# Nanobody variants against an NTF2-related export protein

Target, an NTF2-related export protein from Malacalcyonacea: MASKQESRKLLAEQASQSGEEFIQLYYDTFDKRRHVVSKLYSDASSLVWNGHHIKGSDKLNEFFVSLPTTVHNIYSMDCQPVSERAVPGSTTIAVFVGGTVEYEDNKPKIFSQNFVLTAEGKVWKVVSDCFRITT

Starting nanobody, numbered sequentially along the chain: QVQLVESGGGLVQPGRSLRLSCAASGYTFIIQYMAWYRQAPGKQRELVASIILGEYPDYADSVKGRFTISRDNGKNTVYLQMNSLKPEDTAVYYCNVGYGRYWGQGTQVTVSS

A model of the two together, with the target as the first chain:
Amino acid sequence: MASKQESRKLLAEQASQSGEEFIQLYYDTFDKRRHVVSKLYSDASSLVWNGHHIKGSDKLNEFFVSLPTTVHNIYSMDCQPVSERAVPGSTTIAVFVGGTVEYEDNKPKIFSQNFVLTAEGKVWKVVSDCFRITT
Amino acid sequence: QVQLVESGGGLVQPGRSLRLSCAASGYTFIIQYMAWYRQAPGKQRELVASIILGEYPDYADSVKGRFTISRDNGKNTVYLQMNSLKPEDTAVYYCNVGYGRYWGQGTQVTVSS
């Protein structure tokens, strides 16, 4: 039986590892297998993309496939678990990303993106996503 | 500590089948990307198959239609079903999780008459 401090440390380490893997998977999928990206999202999830609200799996897929070819480069990432008190009965992590995105032949643009991930069975799903180009 | 243990390799005749398994332990309880690579003597390690979310496989052209990657949803185990094996499939097969972060020790597959 681990102490409360040891349990929090283990959870933080697992969140960091899971967040790193999620970010690699997410942007690799976005750049190379765009038609799969919406499957990384929970059915009830929502996206705020540069201030525009997009909800629902079908709408997310339509939006993602409408974007030009992208190349993402990630420069910074932070991951942390979200307290069970905040999200009872669920395993939840928050992921904060900074980097650049290139759309086809355009110059790289600076972006930030924040995810809230929750465990659904044996996979992480996005329940909330906020993306902004910060130039 | 993350450990990956591959099994199921061996010596088989052309046209036969093998099923490789990779059991992951010590990893986070949520694994979303799993892959099989192979390396023949004197060649670079190459991707054979990958699977996203246990549901979305992708394959190298050389193995499409013959190999099937799958994941046991209740376990941290990935499989590679290899049918219609050819001498060209002879290699050490490696399991990968964590997008290149963790590798197994490899299992030898030899296809010869």

All structures and binding outcomes here were predicted, and none was measured.

## 1. Y99->S

Per the model, Y99->S probably impaired recognition of the target severely, so the starting design remained the running best. In the binder's CDR3, Y99 had rested against the target's helical Q24, L25 and D28 and hydrogen-bonded to D28. The serine variant could not be placed reliably, suggesting that a small hydroxyl side chain could not replace the ring's broad surface.

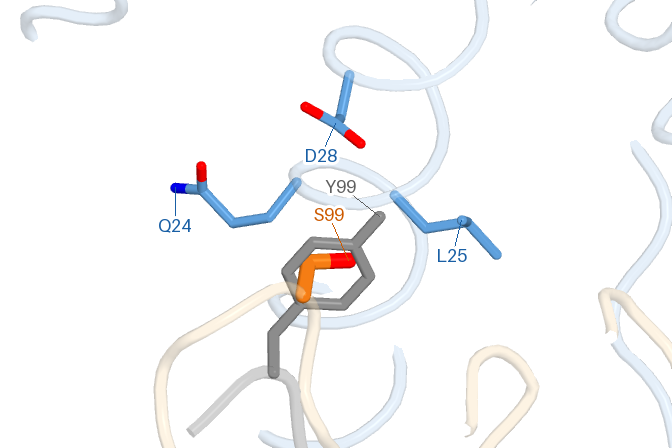
Y99->S near target Q24, L25 and D28, with the old side chain gray, the new one orange and target residues blue. Here and below, any dashes link polar atoms that lie close in one sampled model; the text counts only contacts that most of the models share.

## 2. Y27->H/I30->E/Y99->F

With Y27->H/I30->E/Y99->F in place, the binder was predicted to outperform the running best, which it replaced. In CDR1, H27 lost tyrosine's hydrogen bond to target E21. E30 gave up isoleucine's contacts with target A119 and W124 but stayed against K122 and V123, adding a backbone-to-backbone hydrogen bond with K122. F99 preserved the ring contacts without the bond to D28. Elsewhere, binder S50 gained a hydrogen bond to target R33 while P57 lost one. No single mutation could be credited.

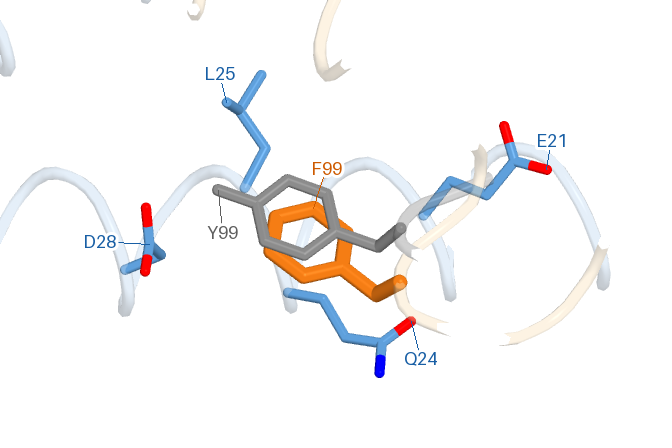
Y99->F with target E21, Q24, L25 and D28.

## 3. I52->L

Under I52->L, predicted binding was much worse, and candidate 2 was retained. I52, in CDR2, had contacted target L25, T29 and R33, whereas the leucine variant had no dependable binding geometry. Because these side chains are isomers, the site probably required isoleucine's β-branched shape as well as its hydrophobicity.

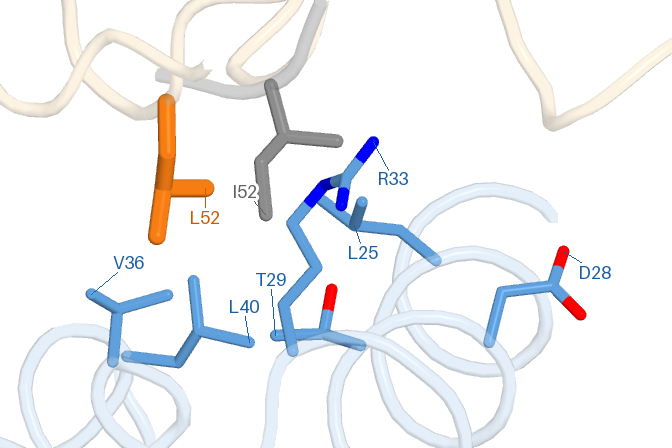
I52->L among target L25, T29, R33 and nearby residues.

## 4. T28->I/Q32->F/F99->Y

Against the target, the T28->I/Q32->F/F99->Y form performed far worse than the running best in the predictions and was discarded. Binder T28 had grazed target Q14 and K122, Q32 had touched L25, and F99 had covered Q24, L25 and D28. Each replacement added bulk, but without a credible complex the cause remained unresolved.

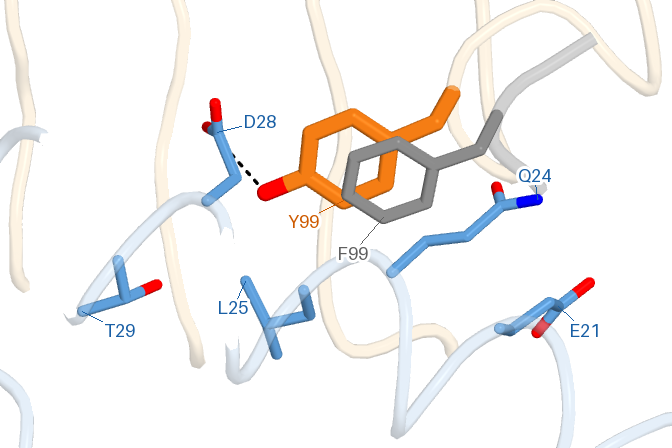
F99->Y near target Q24, L25, D28 and their neighbors.

## 5. D58->N/Y102->D

Our calculations indicated that D58->N/Y102->D strongly disfavored complex formation, leaving the running best unchanged. Binder position 58 only brushed target R33 before and after, while D102 lost tyrosine's hydrogen bond to target Q17. That loss may have contributed, as may the removal of a negative charge near R33.

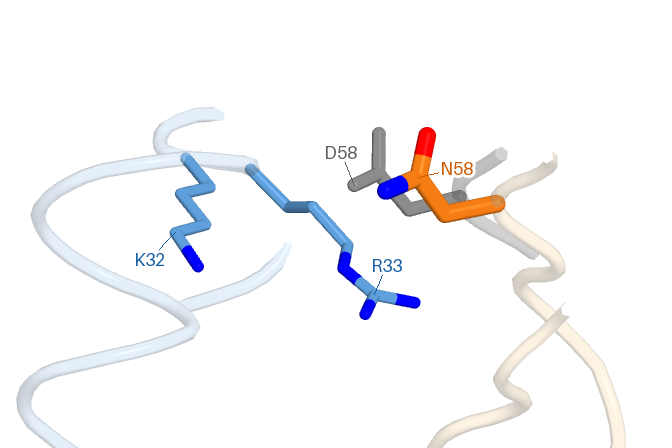
D58->N beside target K32 and R33.

## 6. F99->K

Per the model, F99->K probably weakened recognition greatly, and it was not kept. The lysine formed a salt bridge with target D28 but abandoned Q24 and L25. Binder Q32 also left L25, although Y33 gained contact with it. Charge pairing apparently could not compensate for an aromatic face against this helix.

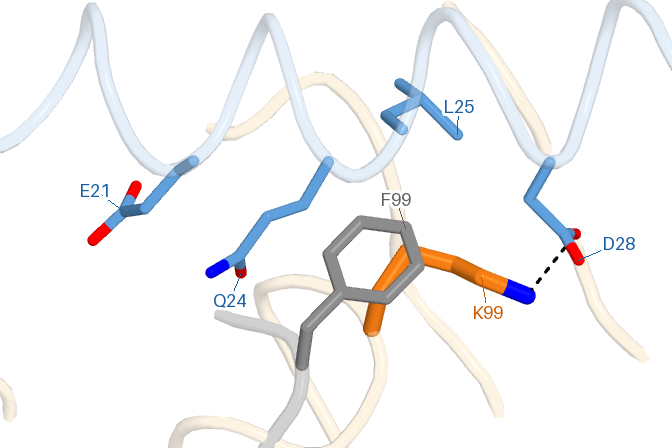
F99->K with target E21, Q24, L25 and D28.

## 7. P57->W

With P57->W in place, the binder underperformed the running best in the model and was set aside. P57 had lightly touched target R33; tryptophan made no persistent contact, and the neighboring binder Y56 lost its backbone hydrogen bond to R33. Proline's rigidity may have helped position this part of CDR2.

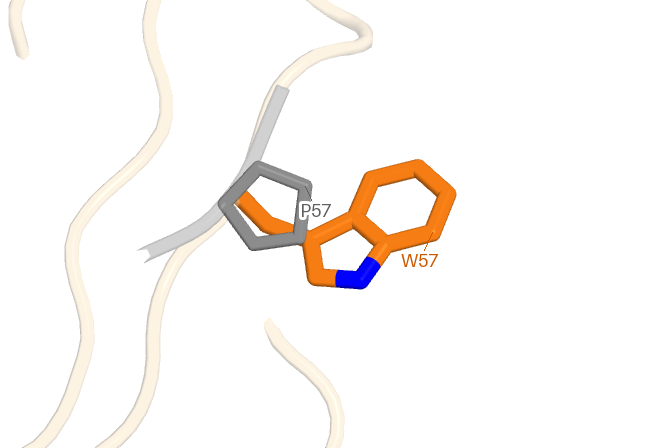
P57->W, with no target residue near enough to be drawn.

## 8. I52->W

Under I52->W, computed binding was far poorer, so isoleucine stayed. No reliable complex emerged. The large indole probably could not fit where I52 had met target L25, T29 and R33, consistent with the shape sensitivity suggested by leucine.

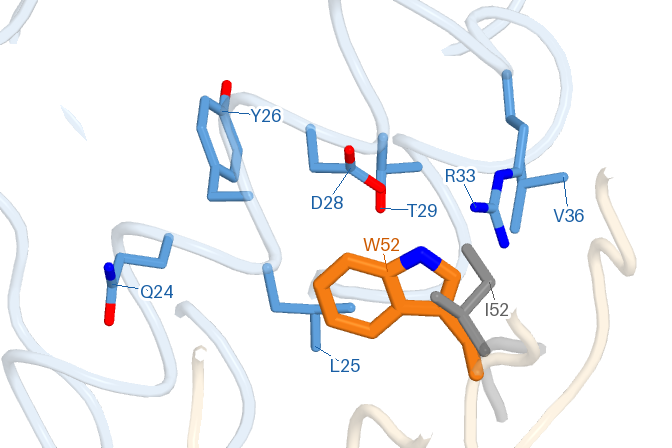
I52->W, overlaid on the earlier design's pose, near target L25, T29 and R33.

## 9. Y56->F/Y102->R

The Y56->F/Y102->R form was predicted to perform worse against the target than the running best and was dropped. F56 preserved tyrosine's contacts with target V36 and K39 and the backbone hydrogen bond to R33. R102 lost the bond to target Q17 and found no lasting partner, making it the likelier cause, although neither mutation was tested alone.

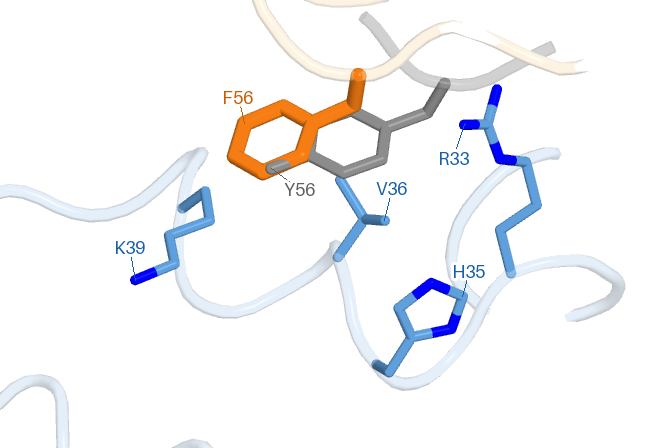
Y56->F beside target R33, H35, V36 and K39.

## 10. I31->P/F99->Y

Our calculations indicated that I31->P/F99->Y favored complex formation, and this candidate became the running best. Y99 restored the hydrogen bond to target D28 while keeping the ring contacts, and binder Q32 regained contact with target V123. Neither I31 nor P31 engaged the target consistently, but proline may have restrained CDR1. The two contributions could not be separated.

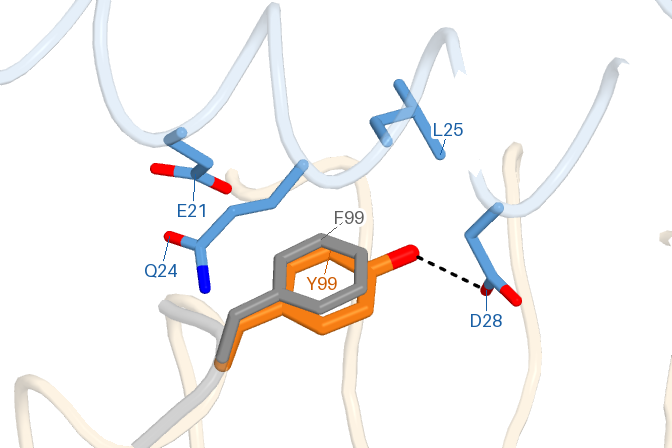
F99->Y alongside target E21, Q24, L25 and D28.

## 11. I52->F/P57->G

Per the model, I52->F/P57->G probably impaired recognition substantially, and candidate 10 was retained. F52 still met target L25 and R33 but not T29, G57 lost proline's faint contact with R33, and binder E30 separated from target V123. A poorly fitting ring, a more flexible CDR2 or both may have been responsible.

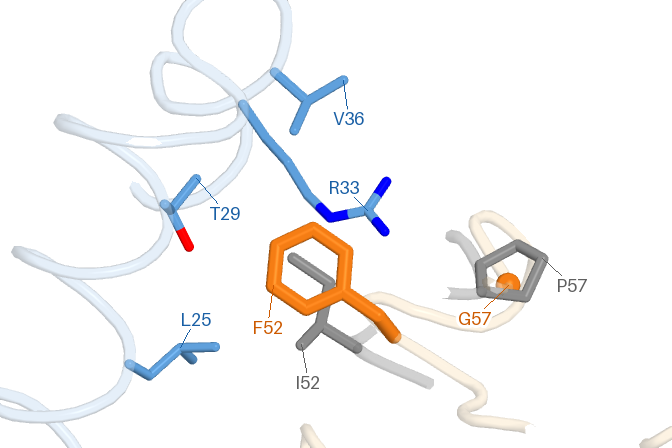
I52->F/P57->G with target L25, T29, R33 and V36.

## 12. Y56->P

With Y56->P in place, the binder was predicted to fall far below the running best and was rejected. Y56 had lain against target V36 and K39, and the variant's position on the target was uncertain. Proline removed the aromatic surface and may also have distorted the loop by preceding another proline.

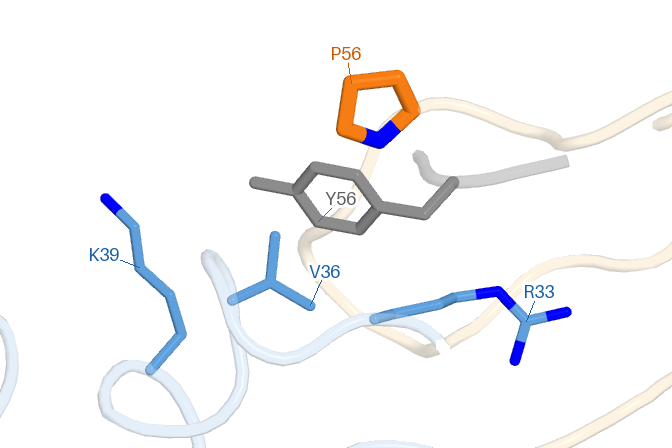
Y56->P near target R33, V36 and K39.

## 13. H27->Y

Under H27->Y, predicted binding was better, and this reversion was carried forward. H27 had by then no consistent target contact, while the longer tyrosine just reached target E21. So marginal a contact did not readily explain the gain.

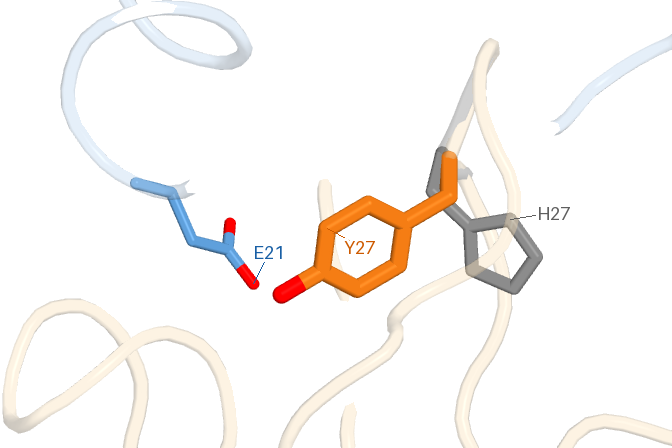
H27->Y beside target E21.

## 14. L53->M/Y56->I/Y99->D

Against the target, the modelled L53->M/Y56->I/Y99->D form fared much worse than the running best and was not pursued. Binder L53 had contacted target L40, Y56 had covered V36 and K39, and Y99 had bonded to D28. No trustworthy arrangement was found. Losing both rings and placing a carboxylate near D28 were plausible causes, but none was isolated.

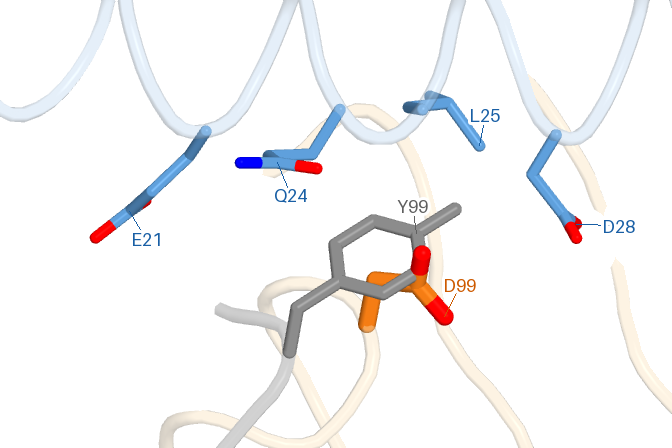
Y99->D near target E21, Q24, L25 and D28.

## 15. Y33->K/Y56->D

Our calculations indicated that Y33->K/Y56->D heavily disfavored complex formation, so candidate 13 stood. Binder Y33 had lacked a stable target contact, whereas Y56 had rested on target V36 and K39. The variant could not be positioned with confidence. Aspartate probably suited V36 poorly despite the nearby lysine, although K33 may also have contributed.

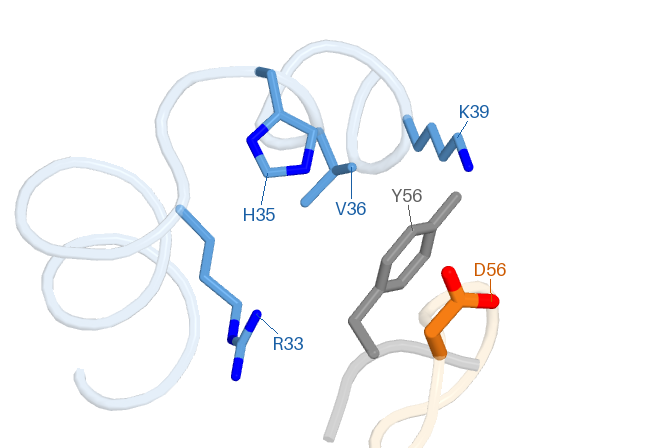
Y56->D with target R33, H35, V36 and K39.

## 16. T28->I/Q32->F

Per the model, T28->I/Q32->F probably enhanced recognition, giving a new running best. Where T28 had only skimmed target Q14 and K122, I28 nestled against L10, L11 and Q14 and formed a backbone hydrogen bond to Q14. Q32 had touched target L25 and V123; F32 reached E21, F22, L25, L40 and W124, with a backbone hydrogen bond to E21. Binder G26 and F29 also engaged Q14, although S50 and I52 lost contact with R33.

Both new side chains plausibly helped by covering hydrophobic surface. Candidate 4 had also carried I28, F32 and Y99, but lacked Y27 and P31, so the benefit apparently depended on the surrounding loop.

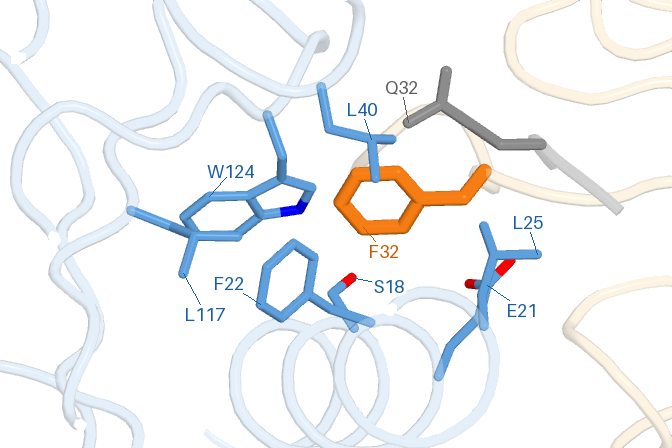
Q32->F among target E21, F22, L25, L40, W124 and nearby residues.

## 17. I28->M/F29->V/Y56->E

With I28->M/F29->V/Y56->E in place, the binder greatly underperformed the running best in the predictions and was discarded. Binder I28 had contacted target L10, L11 and Q14; F29 had spanned L11, Q14, A15, T91, A119, K122 and W124; and Y56 had met V36 and K39. No convincing complex was obtained. Valine was probably too small to replace F29, but any of the mutations could have contributed.

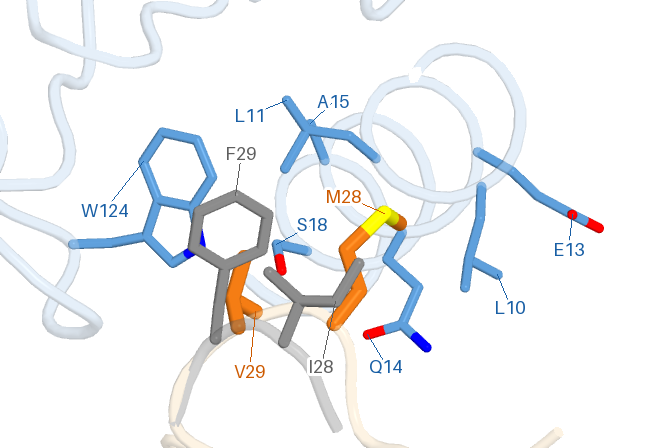
F29->V and I28->M, overlaid on the earlier design's pose, near target L10, L11, Q14, A15 and W124.

## Final design and target preferences

Candidate 16 was the overall best, with a confidently modelled interface and far better predicted binding than the start. Its net mutations were T28->I/I30->E/I31->P/Q32->F.

Final sequence: QVQLVESGGGLVQPGRSLRLSCAASGYIFEPFYMAWYRQAPGKQRELVASIILGEYPDYADSVKGRFTISRDNGKNTVYLQMNSLKPEDTAVYYCNVGYGRYWGQGTQVTVSS

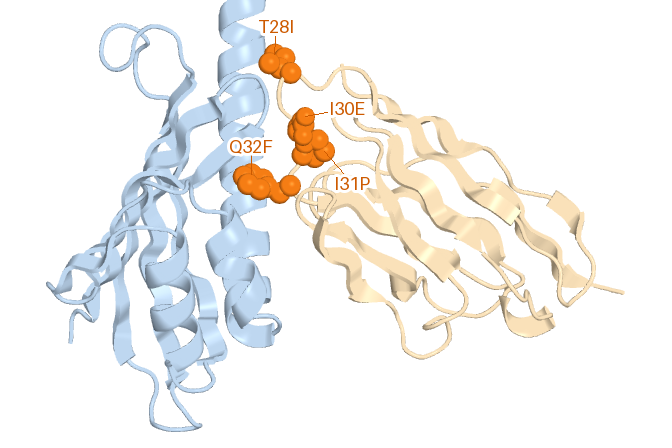
The final complex, with the target pale blue, the binder pale orange and side chains differing from the start as orange spheres.

The predictions favored a hydrophobic CDR1, with binder I28 against target L10 and L11, F29 between L11, A119 and W124, and F32 against F22, L25, L40 and W124. This arrangement was favored with Y27 and P31 present, and was accompanied by backbone hydrogen bonds to target Q14, E21 and K122.

In CDR2, they favored β-branched I52 against target L25 and V36, aliphatic L53 near L40, an aromatic residue at 56 over V36 and K39, and proline at 57 beside R33. In CDR3, they favored a ring at 99 across target Q24 and L25, with tyrosine also bonding to D28. Binder Y102 bonded to target Q17, and R101, which was never varied, paired with E20.

The predictions argued against small or charged residues at binder position 99, leucine or aromatic rings at 52, and replacing P57. Non-aromatic residues at 56 and charged residues at 102 also appeared only in poorer candidates, although mostly alongside other mutations.